# A minibinder at the loop and strand surface of a Bacillales CRISPR-associated protein

A phenylalanine is the lone aromatic residue that the starting minibinder touches on its target, a CRISPR-associated protein from Bacillales. It lies in a loop beside a valine and an isoleucine on the target's strands. All structures here are predictions, and changes in binding are judged by computation rather than by experiment.

Target sequence, possibly one domain of the protein: MKPLKITAELLDGRVNSADGLFNLDSLIAYAWMKENEPDRLYNGDIMRDGLIEPDLPLEWREDHWAASSGFYIQVSESIEYWHRHLNGDRAERYVDFNGKRGTINTKSGEYKAYRMPQTIRVIPSIEFYAMGDPIEIDRLLTKYITNIGKKSSQGYGHIKSWTIRPVEEDWTEKGPYGIMRPTPFNGELPNKEVYQVRSYGLKPPYWLKDNQSICLIPNVRRDYLVKSAITDQI

Starting binder, 81 residues: DKEKKKILKKLLKKAEKVNNEKEFIKVMKEALPILKEFDKTAYEVMKNNFSDYQKYGDGFSSQSKDIIKILIIALKYMIKQ

Modelled complex:
């Protein structure tokens, strides 16, 4: 296990994500499941029942994998509309480890086109940190993680390349951006920074309530020093 | 300092009894000015959460229950200090 910096370079940078939170251990866990338990992934019986404990190439710590949130500079964001039909579609079968699903808008006559608002963020690259096996992480991410965020079938979040690089510092818990991963909230707040506090996962699958706790959320937007149209999130 | 803890304990007792939207909103509106005086960082956290609830919230849901849980955790920490 080595301290690592892991970088996803995105093809066009257009990522579909409502909250902009990305979890490296979730990506690696998805890759592991695609390789080792593909039938359970398709049946929706992933890790949510706790029947599968994946052997991730990450250091384990008391209640989580040694893997950070994704940090990035967001260039812009917009709202785009995705058209959906009532009879279901492949978009509802898209696996999103952030736990968000599209809402079916079923009404106003069966011939009316339905528009689904989607938050599209322009993110050229995403930076992660881990304590792990660089060879296995590179292999799993490169082979199985071709997209990040929602609506990958529409071309969103296509990853051009993964770069895994040894570093000297373990920045999986605390690092240059403060708190580097979701951290259980005990009531203590850092005096110099305001963190979002919300219910959030500590390990994959992040949507499973048993894996959730009230957490401090890392400040993942490295562009917060630039006051711009960042606030147009929906 | 003893007066601060008395105020916080009274607020905590109210927060622990919240079981509907009307009580939730009432407790949050009472809590925010108290937090602003005693702990600016806790105030910002709770203000941001309540603002999100006011914009997108749907009654007394998992969102509002999580917000009151956050408030309870913060109050217990402040009282212990």
């Amino acid at each position: 296990m080595k301290p690592l910096k892991i970088t996803a370079e995105l093809l066009d940078g257009r990522v579909n994500s409502a909250d902009g939170l990305f979890n490296l251990d979730s990506l690696i866990a998805y890759a592991w499941m695609k390789e080792n338990e593909p039938d359970r992934l398709y049946n929706g019986d992933i890790m949510r029942d706790g029947l599968i404990e994946p052997d991730l190439p990450l250091e384990w710590r008391e209640d989580h994998w040694a893997a950070s949130s994704g940090f990035y500079i967001q260039v812009s964001e917009s709202i785009e509309y995705w058209h959906r039909h009532l009879n279901g579609d492949r978009a509802e079968r898209y696996v999103d480890f952030n736990g968000k699903r599209g809402t079916i808008n079923t009404k106003s006559g069966e011939y009316k086109a339905y528009r689904m608002p989607q938050t599209i963020r322009v993110i050229p690259s995403i930076e992660f940190y881990a304590m792990g096996d660089p060879i296995e992480i590179d292999r799993l991410l490169t082979k199985y993680i071709t997209n990040i965020g929602k609506k990958s079938s529409q071309g969103y979040g296509h990853i051009k390349s993964w770069t895994i690089r040894p570093v000297e510092e373990d920045w999986t818990e605390k690092g240059p951006y403060g708190i580097m991963r979701p951290t259980p909230f005990n009531g203590e707040l850092p005096n110099k920074e305001v963190y979002q506090v919300r219910s959030y996962g500590l390990k994959p699958p992040y949507w499973l309530k048993d894996n959730q706790s009230i957490c401090l959320i890392p400040n993942v937007r490295r562009d917060y020093l630039v006051k711009s149209a960042i606030t147009d999130q929906i | 300092d003893k007066e601060k803890k008395k105020i916080l304990k009274k607020l905590l007792k109210k927060a622990e009894k919240v079981n509907n939207e009307k009580e939730f909103i009432k407790v949050m509106k009472e809590a925010l000015p108290i937090l602003k005086e005693f702990d600016k960082t806790a105030y910002e956290v709770m203000k941001n959460n309540f603002s999100d609830y006011q914009k997108y919230g749907d009654g007394f849901s998992s969102q509002s229950k999580d917000i009151i849980k956050i408030l309870i955790i913060a109050l217990k920490y402040m009282i212990k200090q």

The binder meets the target with two helices. On helix 3, T41 rests against target L189, V45 against L189 and V197, and N49 hydrogen-bonds to the V197 backbone. On helix 4, D66, K69, I70 and I73 gather around target I214. I70 also reaches F185 and V197, I73 reaches F185 and N186, and Y77 lies over G187 and E188. Each candidate carries one edit to the binder and is compared with the parent sequence, the best design up to that point.

## The contacts at target L189 and I214

The first candidate, T41->V, underperforms the parent sequence in silico. Threonine and valine both pack against target L189, so the contacts do not explain the drop. The two are nearly the same shape, with a methyl in place of a hydroxyl, which suggests that polarity is useful at this spot on helix 3.

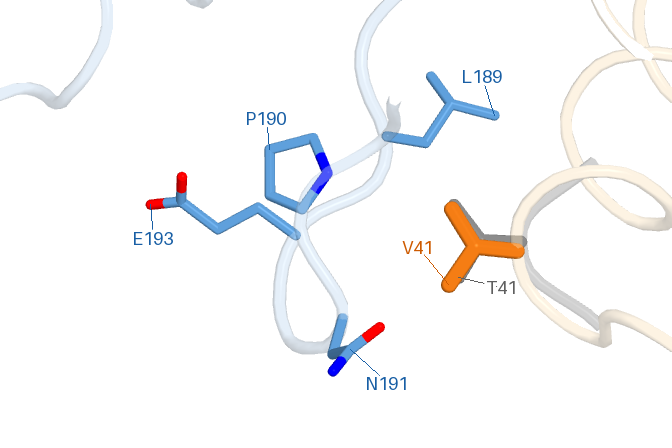
T41->V beside target L189, P190, N191 and E193, with the old side chain in gray, the new one in orange and target residues in blue. Only one of the repeated predictions is pictured each time, with dashes for its possible hydrogen bonds; only those that persist from model to model count as bonds in the text.

D66->L, on helix 4, underperforms by a wide margin in silico. The aspartate lies against target I214, and leucine might seem the more natural partner for an isoleucine, yet the candidate cannot be placed reliably on the target. The position may need a short or charged side chain despite its hydrophobic neighbour.

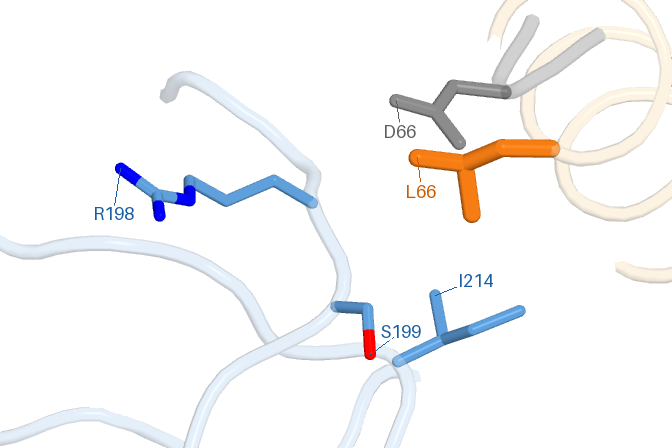
D66->L with target R198, S199 and I214.

With T41->Y, the design falls far below the parent sequence in silico. The threonine's contact with target L189 gives way to an uncertain binding mode. Tyrosine has a hydroxyl too, but holds it at the end of a large ring. Together with the valine result, this suggests that position 41 suits a side chain that is both small and polar.

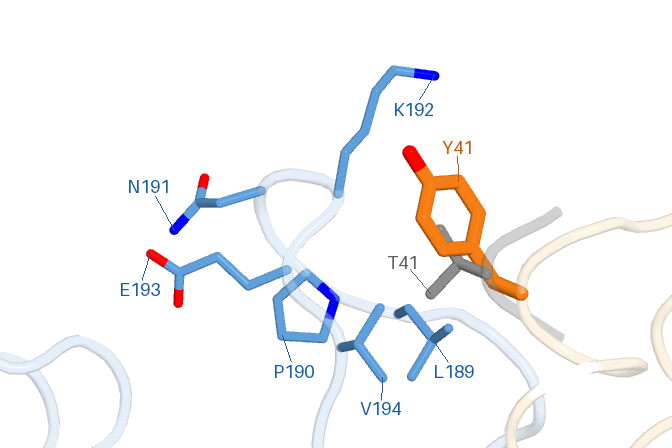
T41->Y alongside the target loop from L189 to V194.

D66->F also underperforms heavily in silico. Where aspartate sits on target I214, phenylalanine yields no dependable complex. Like leucine, it adds bulk and removes a negative charge, and either change could be responsible.

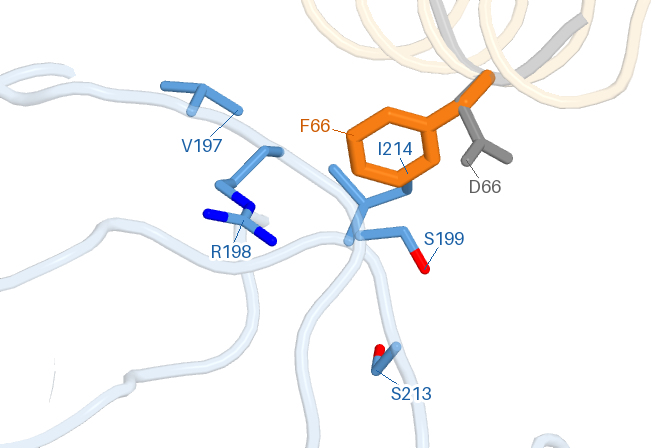
D66->F laid onto the parent's pose, near target V197, R198, S199, S213 and I214.

## The margins of the interface

Y56->H underperforms the parent sequence in silico. Neither side chain at this helix 3 position keeps a consistent contact with the target, so the interface offers no direct explanation. The smaller, more polar histidine might affect the binder's own packing.

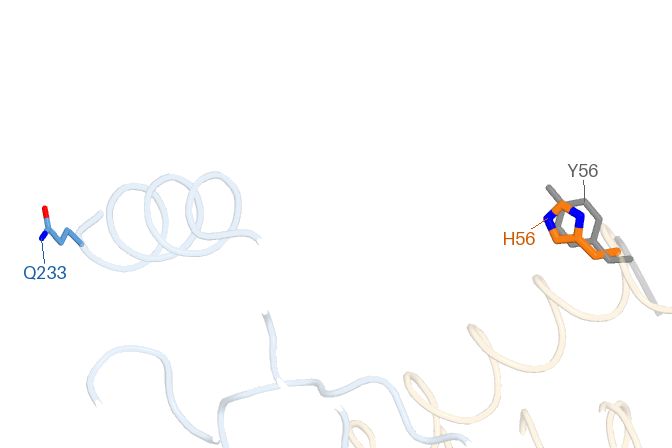
Y56->H with target Q233.

The candidate carrying E44->Q outperforms the parent sequence in silico. Glutamate at this helix 3 position only grazes target V194, whereas glutamine settles against it. The two have similar reach, and a neutral amide is plausibly easier to hold beside a hydrophobic valine than a carboxylate, which prefers to stay hydrated. Q44 is carried forward.

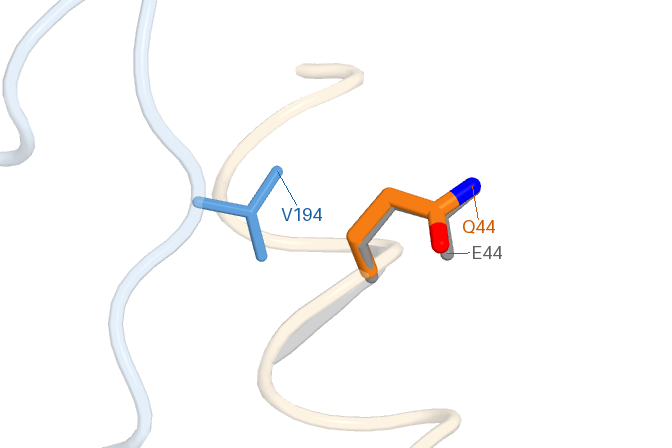
E44->Q next to target V194.

On this background, D66->Y greatly underperforms in silico. The aspartate's contact with target I214 is again replaced by an unresolved binding mode. Adding a hydroxyl to the ring does not make up for the loss of the small, acidic side chain.

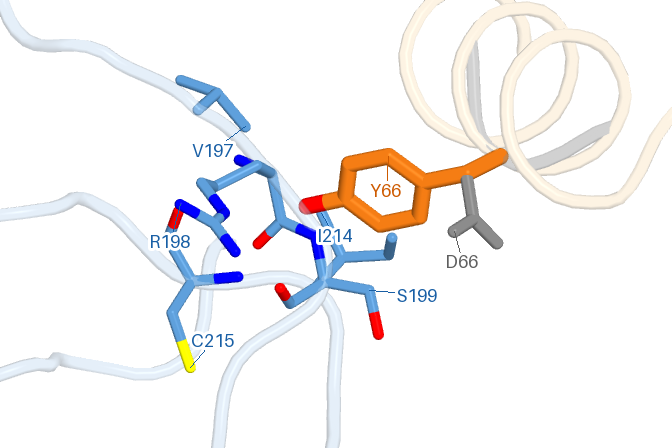
D66->Y laid onto the parent's pose, near target V197, R198, S199, I214 and C215.

## Helix 4 from target I214 to the F185 loop

A74->P ranks far beneath the parent sequence in silico. The alanine makes only glancing contact with target F185 and G187, but with proline the whole placement becomes uncertain. Proline lacks the backbone NH needed for helical hydrogen bonding, so it probably distorts helix 4 next to I73 and Y77, both of which touch the target.

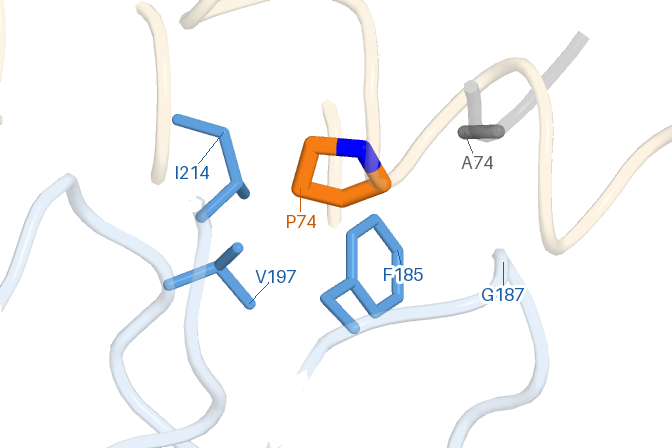
A74->P laid onto the parent's pose, with target F185, G187, V197 and I214.

At the same position, A74->I outperforms the parent sequence in silico. Isoleucine packs against the ring of target F185, which alanine only skims. Binder I70 loses its own contact with F185 but keeps V197 and I214. The likely benefit is that a larger hydrophobic side chain fills spare room beside the ring while leaving the helical backbone intact. I74 joins Q44 in the parent sequence.

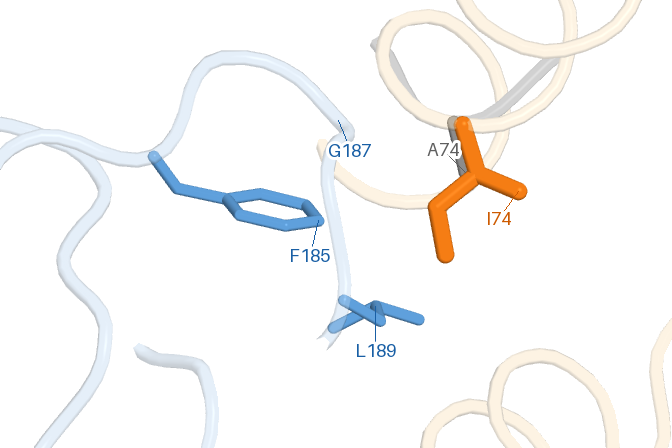
A74->I with target F185, G187 and L189.

Applied to this new parent sequence, D66->F once more underperforms severely in silico. Aspartate still lies against target I214, and phenylalanine still leaves the complex poorly defined. The edits at 44 and 74 do not make the ring acceptable here.

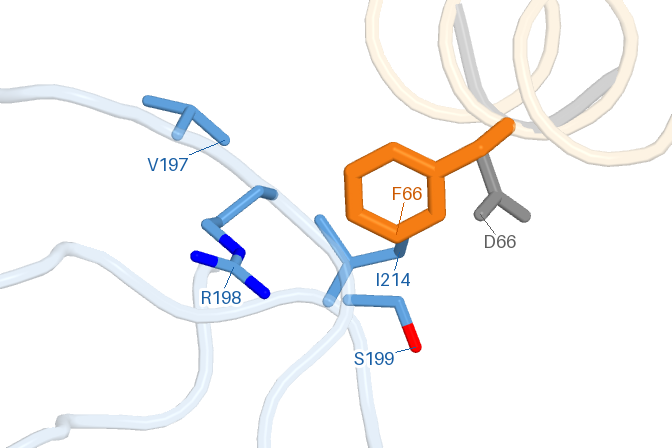
D66->F laid onto the pose of the parent carrying Q44 and I74, near target V197, R198, S199 and I214.

I70->L results in a candidate that underperforms markedly in silico. Isoleucine spans target V197 and I214, while its isomer gives no trustworthy placement. Size and hydrophobicity are essentially unchanged, so shape is the probable cause: isoleucine branches next to the backbone, and leucine one carbon farther out.

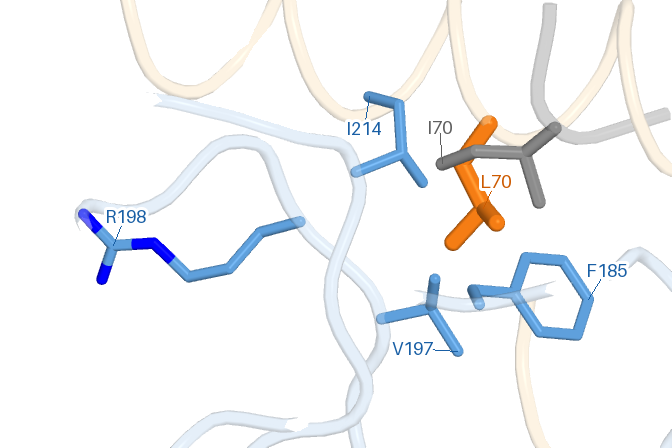
I70->L among target F185, V197, R198 and I214.

Y77->I likewise underperforms by a large margin in silico. The tyrosine covers target G187 and E188, and with isoleucine no convincing complex forms. Glycine leaves the loop backbone exposed, a surface that a flat ring may cover better than a shorter, branched side chain.

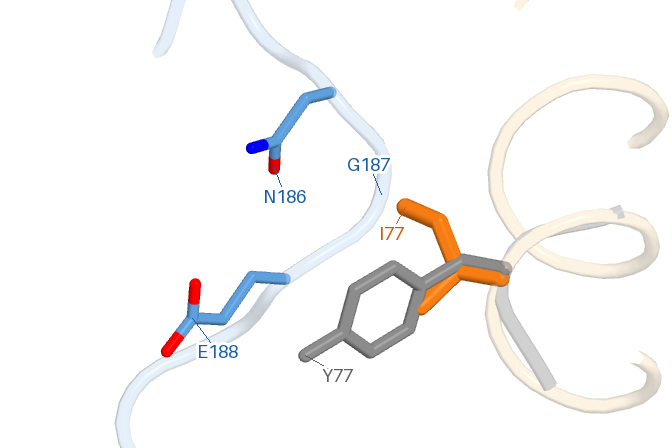
Y77->I laid onto the parent's pose, beside target N186, G187 and E188.

## The target's loop and the adjoining strands

A42->Y, on helix 3, outperforms the parent sequence in silico. Alanine only brushes target L189. Tyrosine packs against L189 and G187 and hydrogen-bonds to the G187 backbone, a combination suited to a ring with a polar tip. Neighbouring binder T41 also gains a hydrogen bond to the backbone of target K192 and a contact with E193, suggesting that the loop sits more closely against the helix. Y42 is retained along with Q44 and I74.

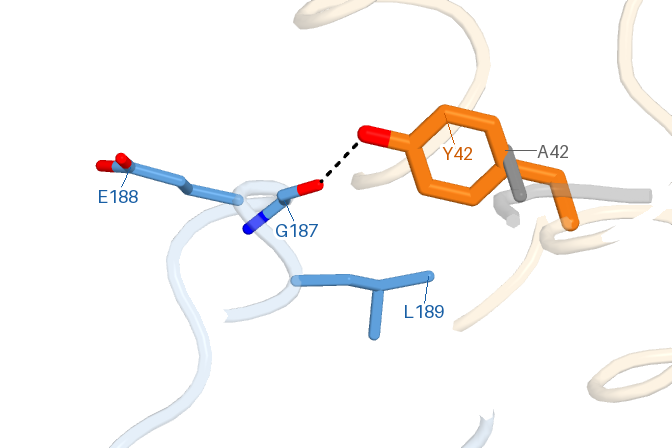
A42->Y with target G187, E188 and L189.

The I70->E candidate underperforms this parent sequence sharply in silico. Isoleucine's packing against target V197 and I214 is exchanged for an indeterminate binding mode. A carboxylate would be costly to bury between these hydrophobic residues. Since leucine also fares poorly, the position appears to need isoleucine's shape as well as its nonpolar character.

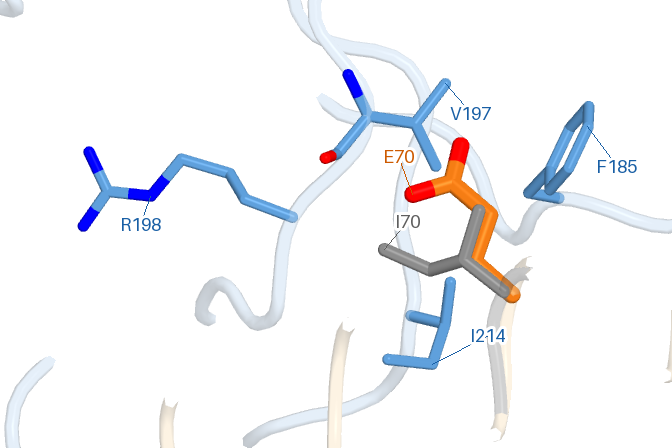
I70->E laid onto the parent's pose, among target F185, V197, R198 and I214.

Y56->L performs on a par with the parent sequence in silico and is not adopted. Neither residue holds a lasting contact with the target. That leucine is tolerated where histidine is not may reflect a preference for hydrophobicity within the binder, although the two edits are tested on different parents.

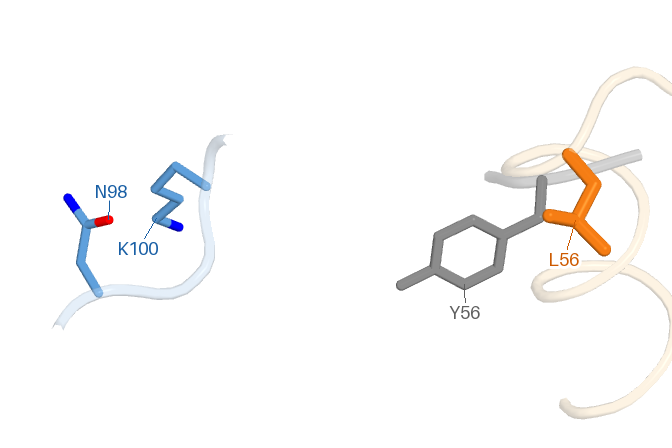
Y56->L with target N98 and K100.

N48->V leaves performance essentially unchanged in silico, and the parent sequence stands. The asparagine on helix 3 is at the very edge of contact with target V194, and valine makes no persistent contact at all. This marginal interaction seems to contribute little.

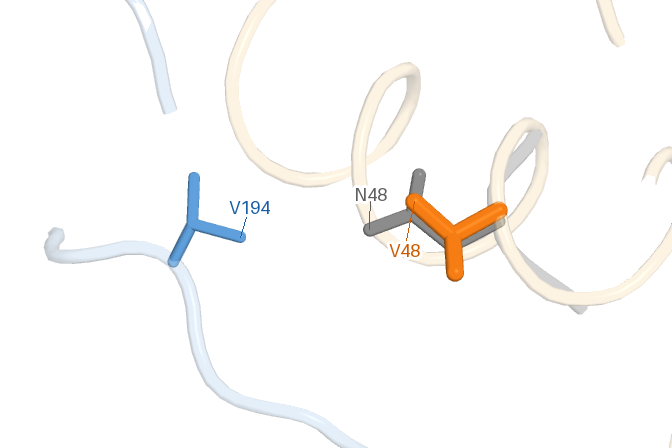
N48->V near target V194.

## The assembled interface

The best design combines A42->Y/E44->Q/A74->I. It far outperforms the starting binder in silico, and its interface is predicted with confidence. Target V194 now lies against binder T41, Q44 and V45, while N49 keeps its hydrogen bond to the V197 backbone.

Best design: DKEKKKILKKLLKKAEKVNNEKEFIKVMKEALPILKEFDKTYYQVMKNNFSDYQKYGDGFSSQSKDIIKILIIILKYMIKQ

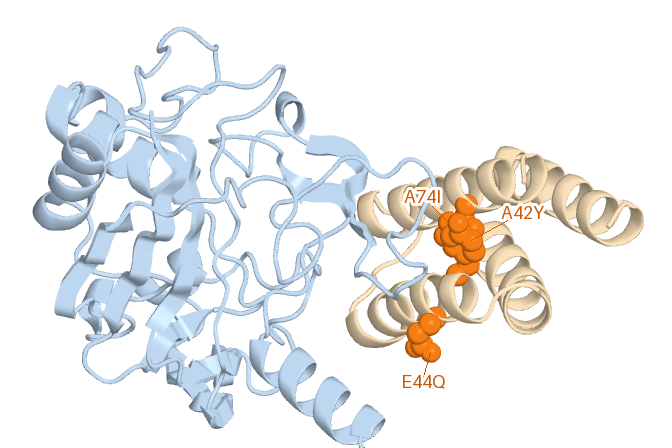
The whole complex, with the target in pale blue, the binder in pale orange and the side chains that differ from the start as orange spheres.

## What this target wants from a binder

The predictions favor branched hydrophobic side chains against the target's F185, V197 and I214, with isoleucine at binder positions 70 and 74. V45, N49, K69 and I73 also carry the modelled interface, though no edit tests them.

Along the target's loop, the predictions favor side chains that pair packing with polarity: tyrosines at binder positions 42 and 77 around G187, a small polar threonine at 41 beside L189 and K192, and neutral glutamine at 44 against V194. At position 66, beside target I214, aspartate is preferred to every larger, uncharged replacement tried.

The edits to avoid, by these predictions, are leucine or aromatic rings at 66, leucine or glutamate at 70, proline at 74, isoleucine at 77, and valine or tyrosine at 41. Away from the main contacts, histidine at 56 is disfavored, while leucine at 56 and valine at 48 bring no computed gain.